A lysine flanked by glycines sits in a loop of cob(I)yrinic acid a,c-diamide adenosyltransferase from Eubacteriales, the target of this 68-residue minibinder. The target sequence may cover just one domain. All structures and outcomes here are computed, and none has been measured in the lab.

Target sequence: MIHLYWGEGKGKTTAAMGLAVRARGSGMPVLVVQFLKDGASSELEPLRTLGAQVLSGKSGTKFVFQMTEEEKAEVHALQTGHLHRAAAWVQEHPDGLLVLDEALSAWQKEMLDRDLLRRLVEEKPEGLEVVLTGRDPADWMHEAADYSTEMRCHKHPYKKGVPARRGIEF

Starting binder: SRRAIHRESVRLIDLGKRVKDPAEEDRILPRLIKVLVLYREHFGEGDDLVQDELEHTVEKLLERRKRR

The predicted pose of the binder on its target:
Amino acid sequence: MIHLYWGEGKGKTTAAMGLAVRARGSGMPVLVVQFLKDGASSELEPLRTLGAQVLSGKSGTKFVFQMTEEEKAEVHALQTGHLHRAAAWVQEHPDGLLVLDEALSAWQKEMLDRDLLRRLVEEKPEGLEVVLTGRDPADWMHEAADYSTEMRCHKHPYKKGVPARRGIEF
Amino acid sequence: SRRAIHRESVRLIDLGKRVKDPAEEDRILPRLIKVLVLYREHFGEGDDLVQDELEHTVEKLLERRKRR
């Protein structure tokens, strides 16, 4: 089935990684692909220890709006490469869990082959679980999803001066 | 300082969400970008709502400017 964790609130990536932990606990193969991230967040190494495979969509240190066209092309090629490796992994593990973290943003910003991502999700093996996370889904993502969960921010301590904390936000 | 960056981030997010005058948008946009870059340098990447709101606010204002 297809899971969509989306919205403006905290918890999208955390929910996806929590499912990855449960899946590894049951013996399911797991691949986590992160888009537009440097691969330095503290949850990734524990996931590897549990036997998940992890591909990070390394974007360097710049936001997309800061990139030259050449820099965008490099990131696009890297993240499209992650999609090709994910497609190969899915053929080997058609009953596993594939997590596509920040796939919504990567789609919106055109920082990957859009047709490849869409086919990977829509044409997945029946036994494969797929999770996509991000702020704003494309229309086809809403249509394809079997589970669609919006994370809405009703309260957050940042307005009270609490900054991001290691182990909680990163 | 991380606290100073955080306070300025919250202030600029609130300001960016309220501003409607294109001249004011163009005036605050450089400060929003600067604070977003400083924020990532000090806090890194992760599931950080402040960074996400800063980035979203910057992108919205950049998009509005392109359409004018």

That lysine is the target's K10. Each step mutates the binder and is compared with the incumbent, the best design so far.

## Step 1: Positions 45 and 47

Q: Binder loop residue E45 hydrogen-bonds to the target's D38 backbone, near its like charge. D47 forms a salt bridge with target K10 and a backbone bond with E169. What does E45→Y + D47→Q do?

A: The ranking is about level, so the incumbent stays. Y45 lies against target K37 and D38, while Q47 touches T13 and keeps the E169 bond. Relieved repulsion may offset the lost salt bridge.

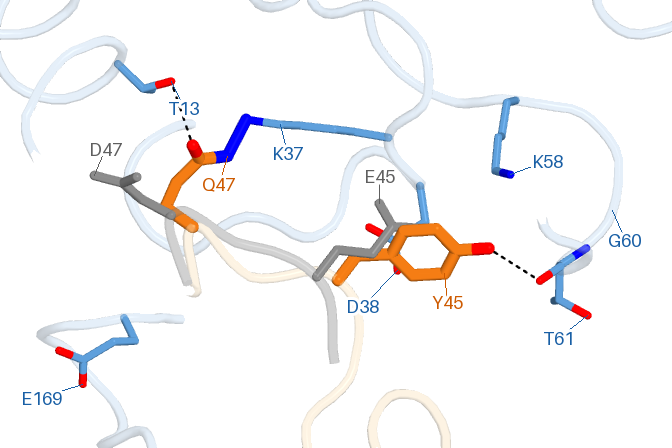
E45→Y + D47→Q near target K37, D38 and T13, with old side chains gray, new ones orange and target residues blue. The close-ups each come from a single predicted structure, whose polar contacts are dashed; the text follows the consensus of the predictions, so the two can differ.

## Step 2: Position 40

Q: R40, in binder helix 2, leans on target F63. How does R40→K fare?

A: Predicted stability hardly changes, and arginine stays. Lysine keeps F63 and bonds to the target's T61 backbone, but nears positive K58, perhaps cancelling any gain.

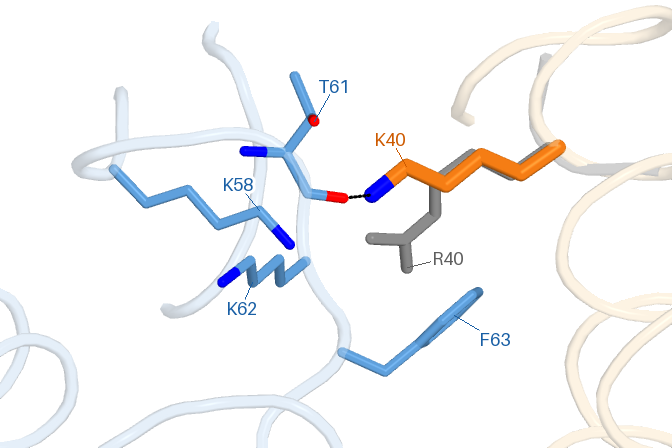
R40→K with target K58, T61 and F63.

## Step 3: Positions 6 and 49

Q: In binder helix 1, H6 bonds to the target's Y158 backbone and touches G161 and P163. In helix 3, L49 meets target G9, C153, H156 and Y158. What follows from H6→A + L49→I?

A: The pair is predicted to stabilize the complex and is carried forward. A6 retains only P163, while I49 adds K10 to leucine's contacts. Isoleucine's branching may fit better, but neither mutation is tested alone.

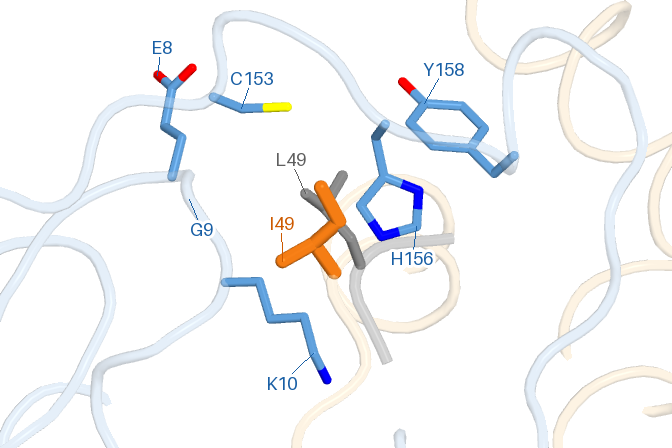
L49→I among target G9, K10, C153, H156 and Y158.

## Step 4: Positions 43 and 47

Q: Binder loop residue F43 rests on target P163, A164 and F170. D47 now touches T13 and hydrogen-bonds to K10, T14 and E169. What about F43→Y + D47→N?

A: This ranks worse and is dropped. Y43 keeps the same partners, but N47 trades those bonds for ones to target T13 and K37. Losing aspartate's network is a plausible cause, though tyrosine may contribute.

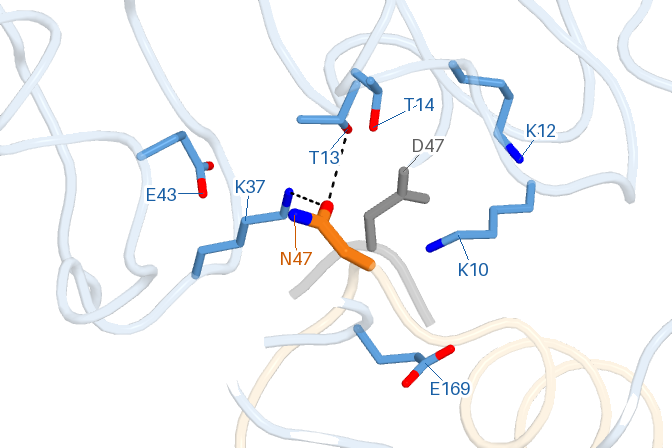
D47→N near target K10, T13, T14, K37 and E169.

## Step 5: Position 48

Q: D48, in the binder's loop, touches target E169. What is expected of D48→W?

A: It is predicted to destabilize the complex. Tryptophan meets target K37 instead, while binder F43 loses F170 and D47 loses K10 and T13. The bulky ring probably unsettles the loop.

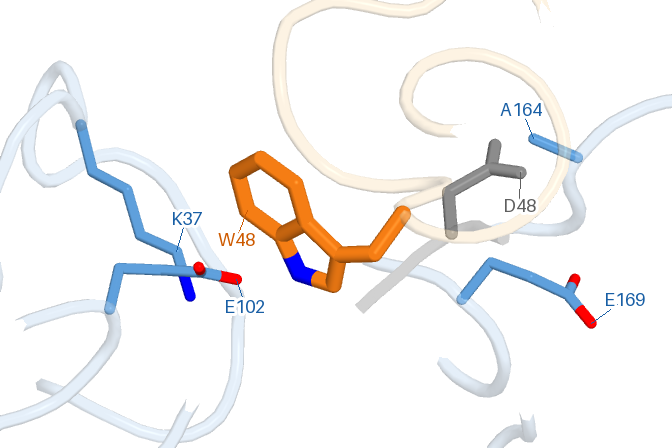
D48→W with target K37 and E169.

## Step 6: Position 43

Q: Binder F43 still covers target P163, A164 and F170. How does F43→W compare?

A: Tryptophan ranks worse. It keeps all three and adds a bond to A164's backbone, yet binder D47 loses its bonds to K10 and T14. A larger ring may shift the loop at its neighbor's expense.

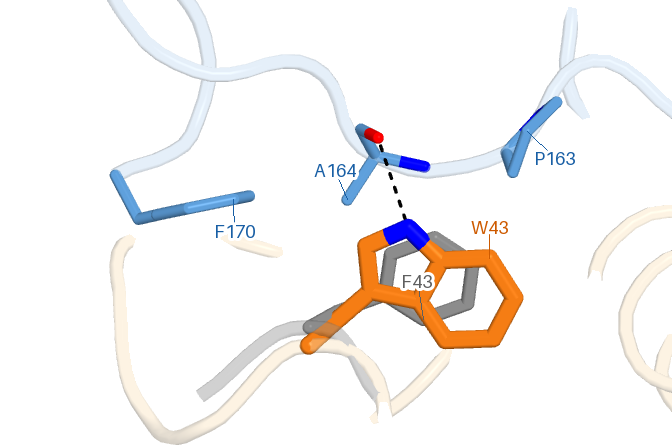
F43→W against target P163, A164 and F170.

## Step 7: Position 62

Q: L62, in binder helix 3, touches target F65. What happens with L62→R?

A: The two rank about equally, and leucine stays. Arginine also reaches F65, so its hydrocarbon stem may stand in for leucine.

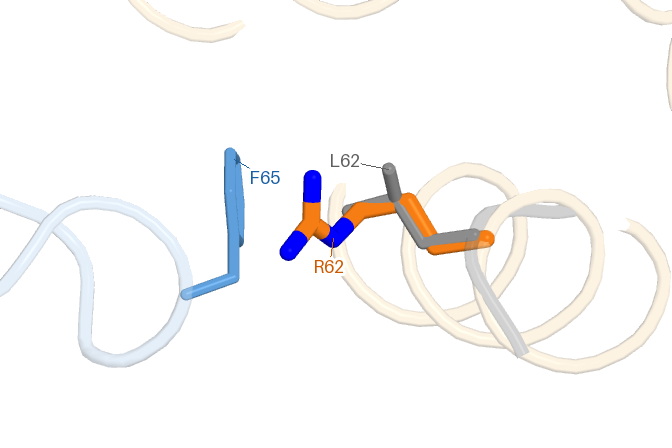
L62→R beside target F65.

## Step 8: Position 45

Q: Binder E45 bonds to the target's D38 backbone, sits near that acid's charge and forms a salt bridge with K58. What does E45→Q bring?

A: The design ranks better and becomes the incumbent. Q45 bonds to the backbones of target L36 and D38 and touches K37 and G60. The neutral amide likely keeps glutamate's reach without the repulsion, outweighing the lost salt bridge.

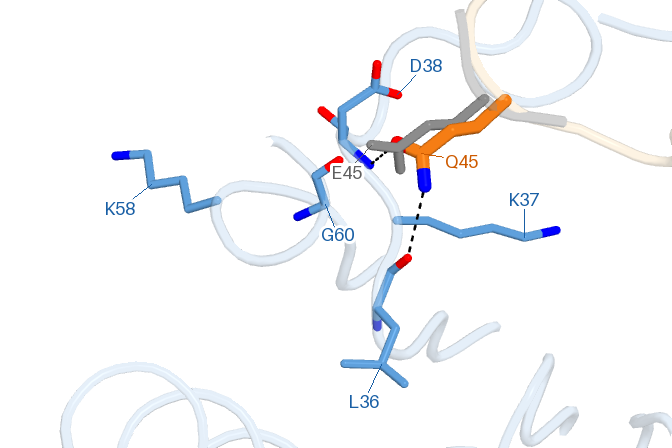
E45→Q with target L36, K37, D38, K58 and G60.

## Step 9: The amide at 45

Q: Binder Q45 spans target L36, K37, D38 and G60. What comes of Q45→N?

A: The prediction is a less stable complex. Asparagine keeps L36 and K37 but loses D38 and G60, probably because it is one carbon shorter.

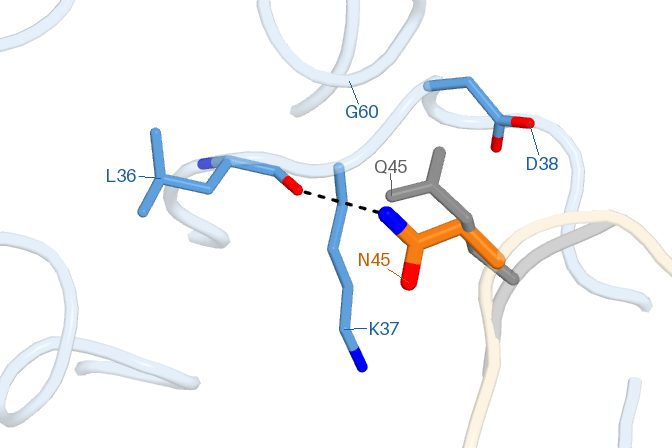
Q45→N near target L36, K37, D38 and G60.

## Step 10: Position 56

Q: H56, in binder helix 3, lies against target R135. How does H56→R rank?

A: It ranks worse. Arginine gains a salt bridge with target E8 but sets a positive charge beside R135, which may cost more.

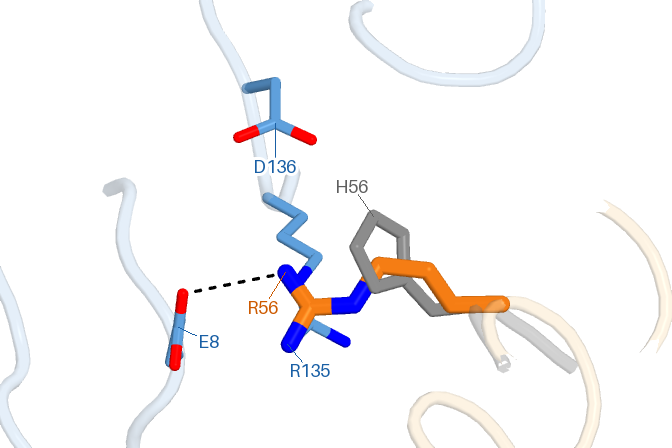
H56→R with target E8 and R135.

## Step 11: Lysine at 56

Q: Starting from the same binder histidine against target R135, what does H56→K do?

A: Lysine is also predicted to destabilize the complex. It makes the same E8 bridge and faces the same repulsion, suggesting that charge matters more than shape.

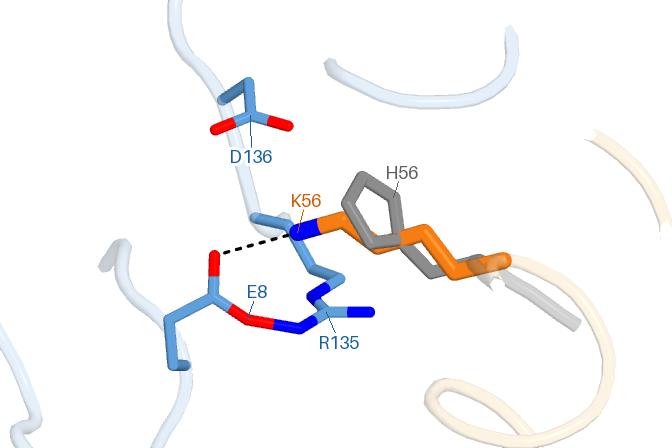
H56→K with target E8 and R135.

## Step 12: Positions 56 and 65

Q: Binder H56 touches target R135, while binder R65, further along helix 3, has no lasting target contact. What about H56→R + R65→K?

A: The pair ranks worse, leaving the incumbent in place. R56 now bridges to target D136 but remains beside R135, the likely liability. K65 makes no lasting contact either.

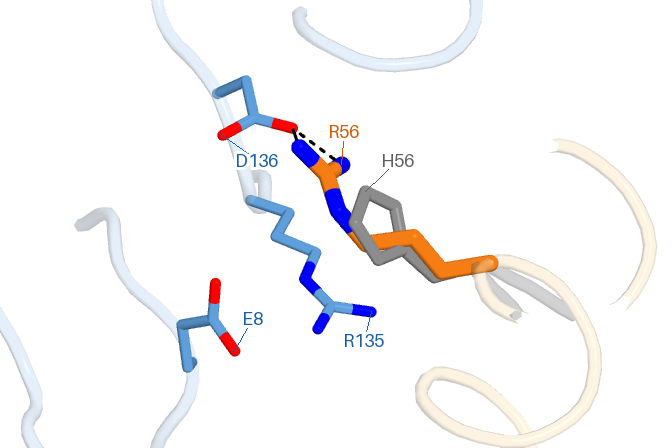
H56→R near target R135 and D136.

## Step 13: Position 58

Q: V58, in binder helix 3, sits against target F65. What is the effect of V58→M?

A: A less stable complex is predicted. Methionine still touches F65, but binder L62 no longer does. The longer side chain may crowd its neighbor off the ring.

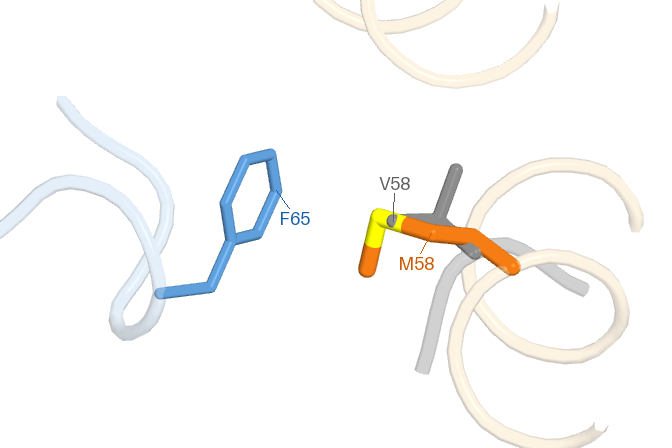
V58→M beside target F65.

## Step 14: Position 36

Q: L36, in binder helix 2, contacts target F63 and F65. How does L36→A fare?

A: Alanine is predicted to stabilize the complex and joins the incumbent. It touches only F63, but binder V37 gains target Q66, R40 bonds to K62's backbone and I49 touches Y158. Binder Q45 loses its bond to target L36. Less bulk may let helix 2 settle closer.

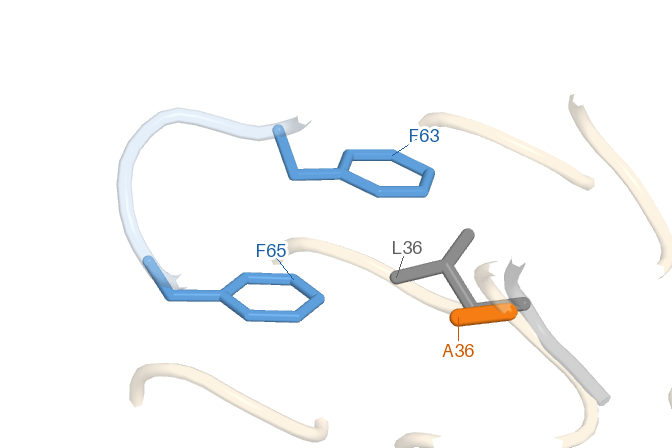
L36→A with target F63 and F65.

## Step 15: Position 55

Q: E55, in binder helix 3, touches target F63, F65 and K109. What does E55→Y do?

A: It ranks worse. Tyrosine keeps those contacts and adds target V64, while binder R40 loses its K62 bond. The ring may crowd this patch, and it removes a negative charge near K109.

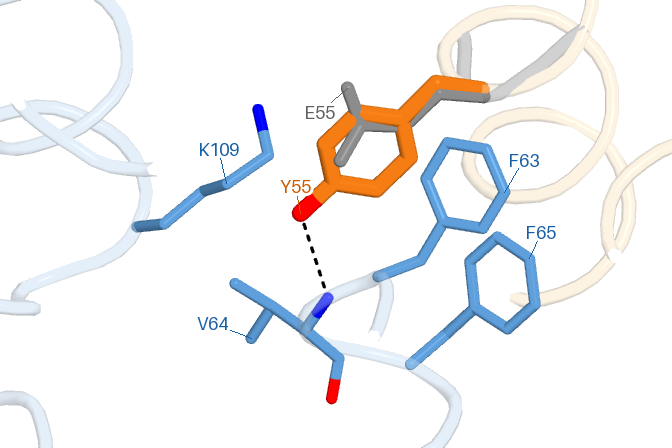
E55→Y among target F63, V64, F65 and K109.

## Step 16: Position 46

Q: G46, in the binder's loop, hydrogen-bonds through its backbone to target K37. What follows from G46→E?

A: The design ranks far worse. E46 touches K37 and bonds to the target's D38 backbone, but brings two acids together. Binder A6 loses P163, and F43 loses A164 and F170. The loop probably depends on glycine's small size and backbone freedom.

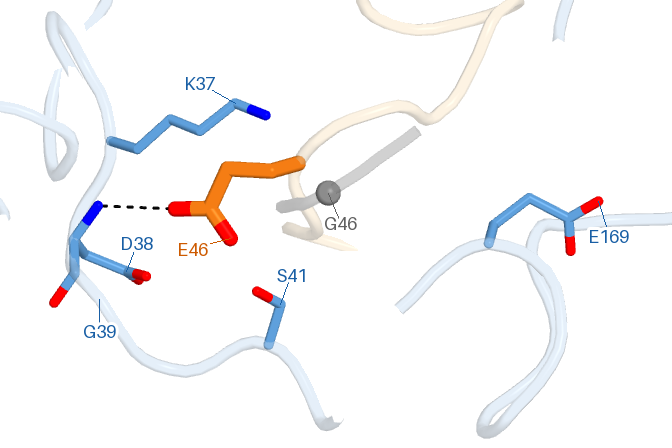
G46→E near target K37 and D38.

## Step 17: Arginine at 58

Q: Binder V58 shares target F65 with I33 and L62. What happens with V58→R?

A: The mutation is predicted to destabilize the complex, so valine stays. Arginine touches F65, but both I33 and L62 lose it. As with methionine, length seems to be the trouble.

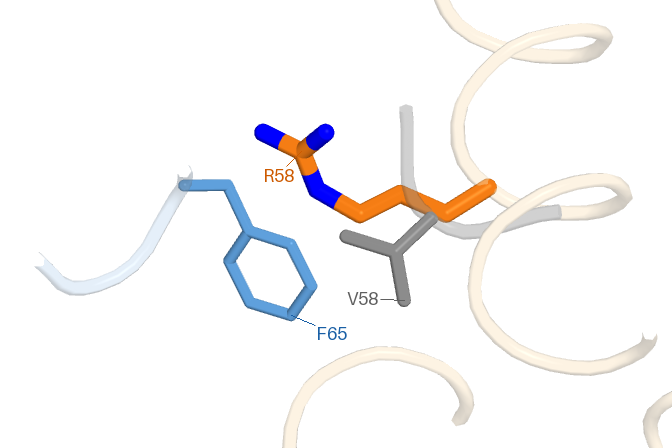
V58→R beside target F65.

## What the target wants

The best design carries H6→A + L49→I + E45→Q + L36→A. It ranks far better than the start, and its interface is predicted with confidence.

Final binder: SRRAIARESVRLIDLGKRVKDPAEEDRILPRLIKVAVLYREHFGQGDDIVQDELEHTVEKLLERRKRR

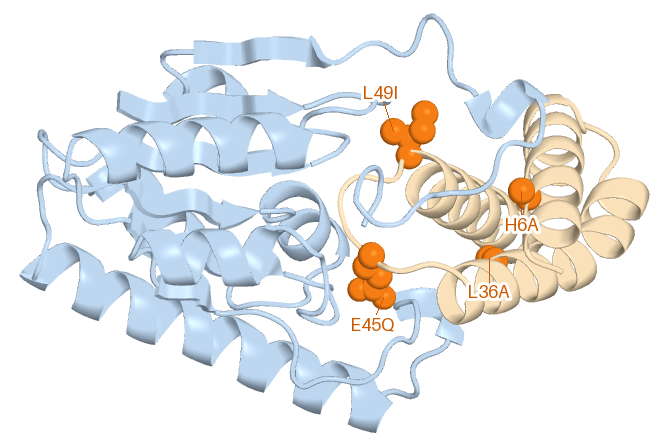
The final complex, with the target pale blue, the binder pale orange and side chains that differ from the start as orange spheres.

In the binder's loop, the predictions favor phenylalanine at 43 against target P163, A164 and F170, neutral glutamine at 45 beside D38, and glycine at 46. They favor keeping D47, which bonds to target K10, G11, T14 and E169. Binder I49 nestles by target C153, H156 and Y158, though its benefit cannot be separated from A6's.

Around target F63 and F65, compact side chains are preferred: alanine at binder position 36 and valine at 58. Position 40 tolerates lysine, and 62 tolerates arginine. Binder acids D14, E53 and E59, never varied, pair with target K159, R135 and K109.

The predictions disfavor positive charge at binder position 56, larger rings at 43, aromatics at 48 or 55, long side chains at 58 and, above all, glutamate at 46.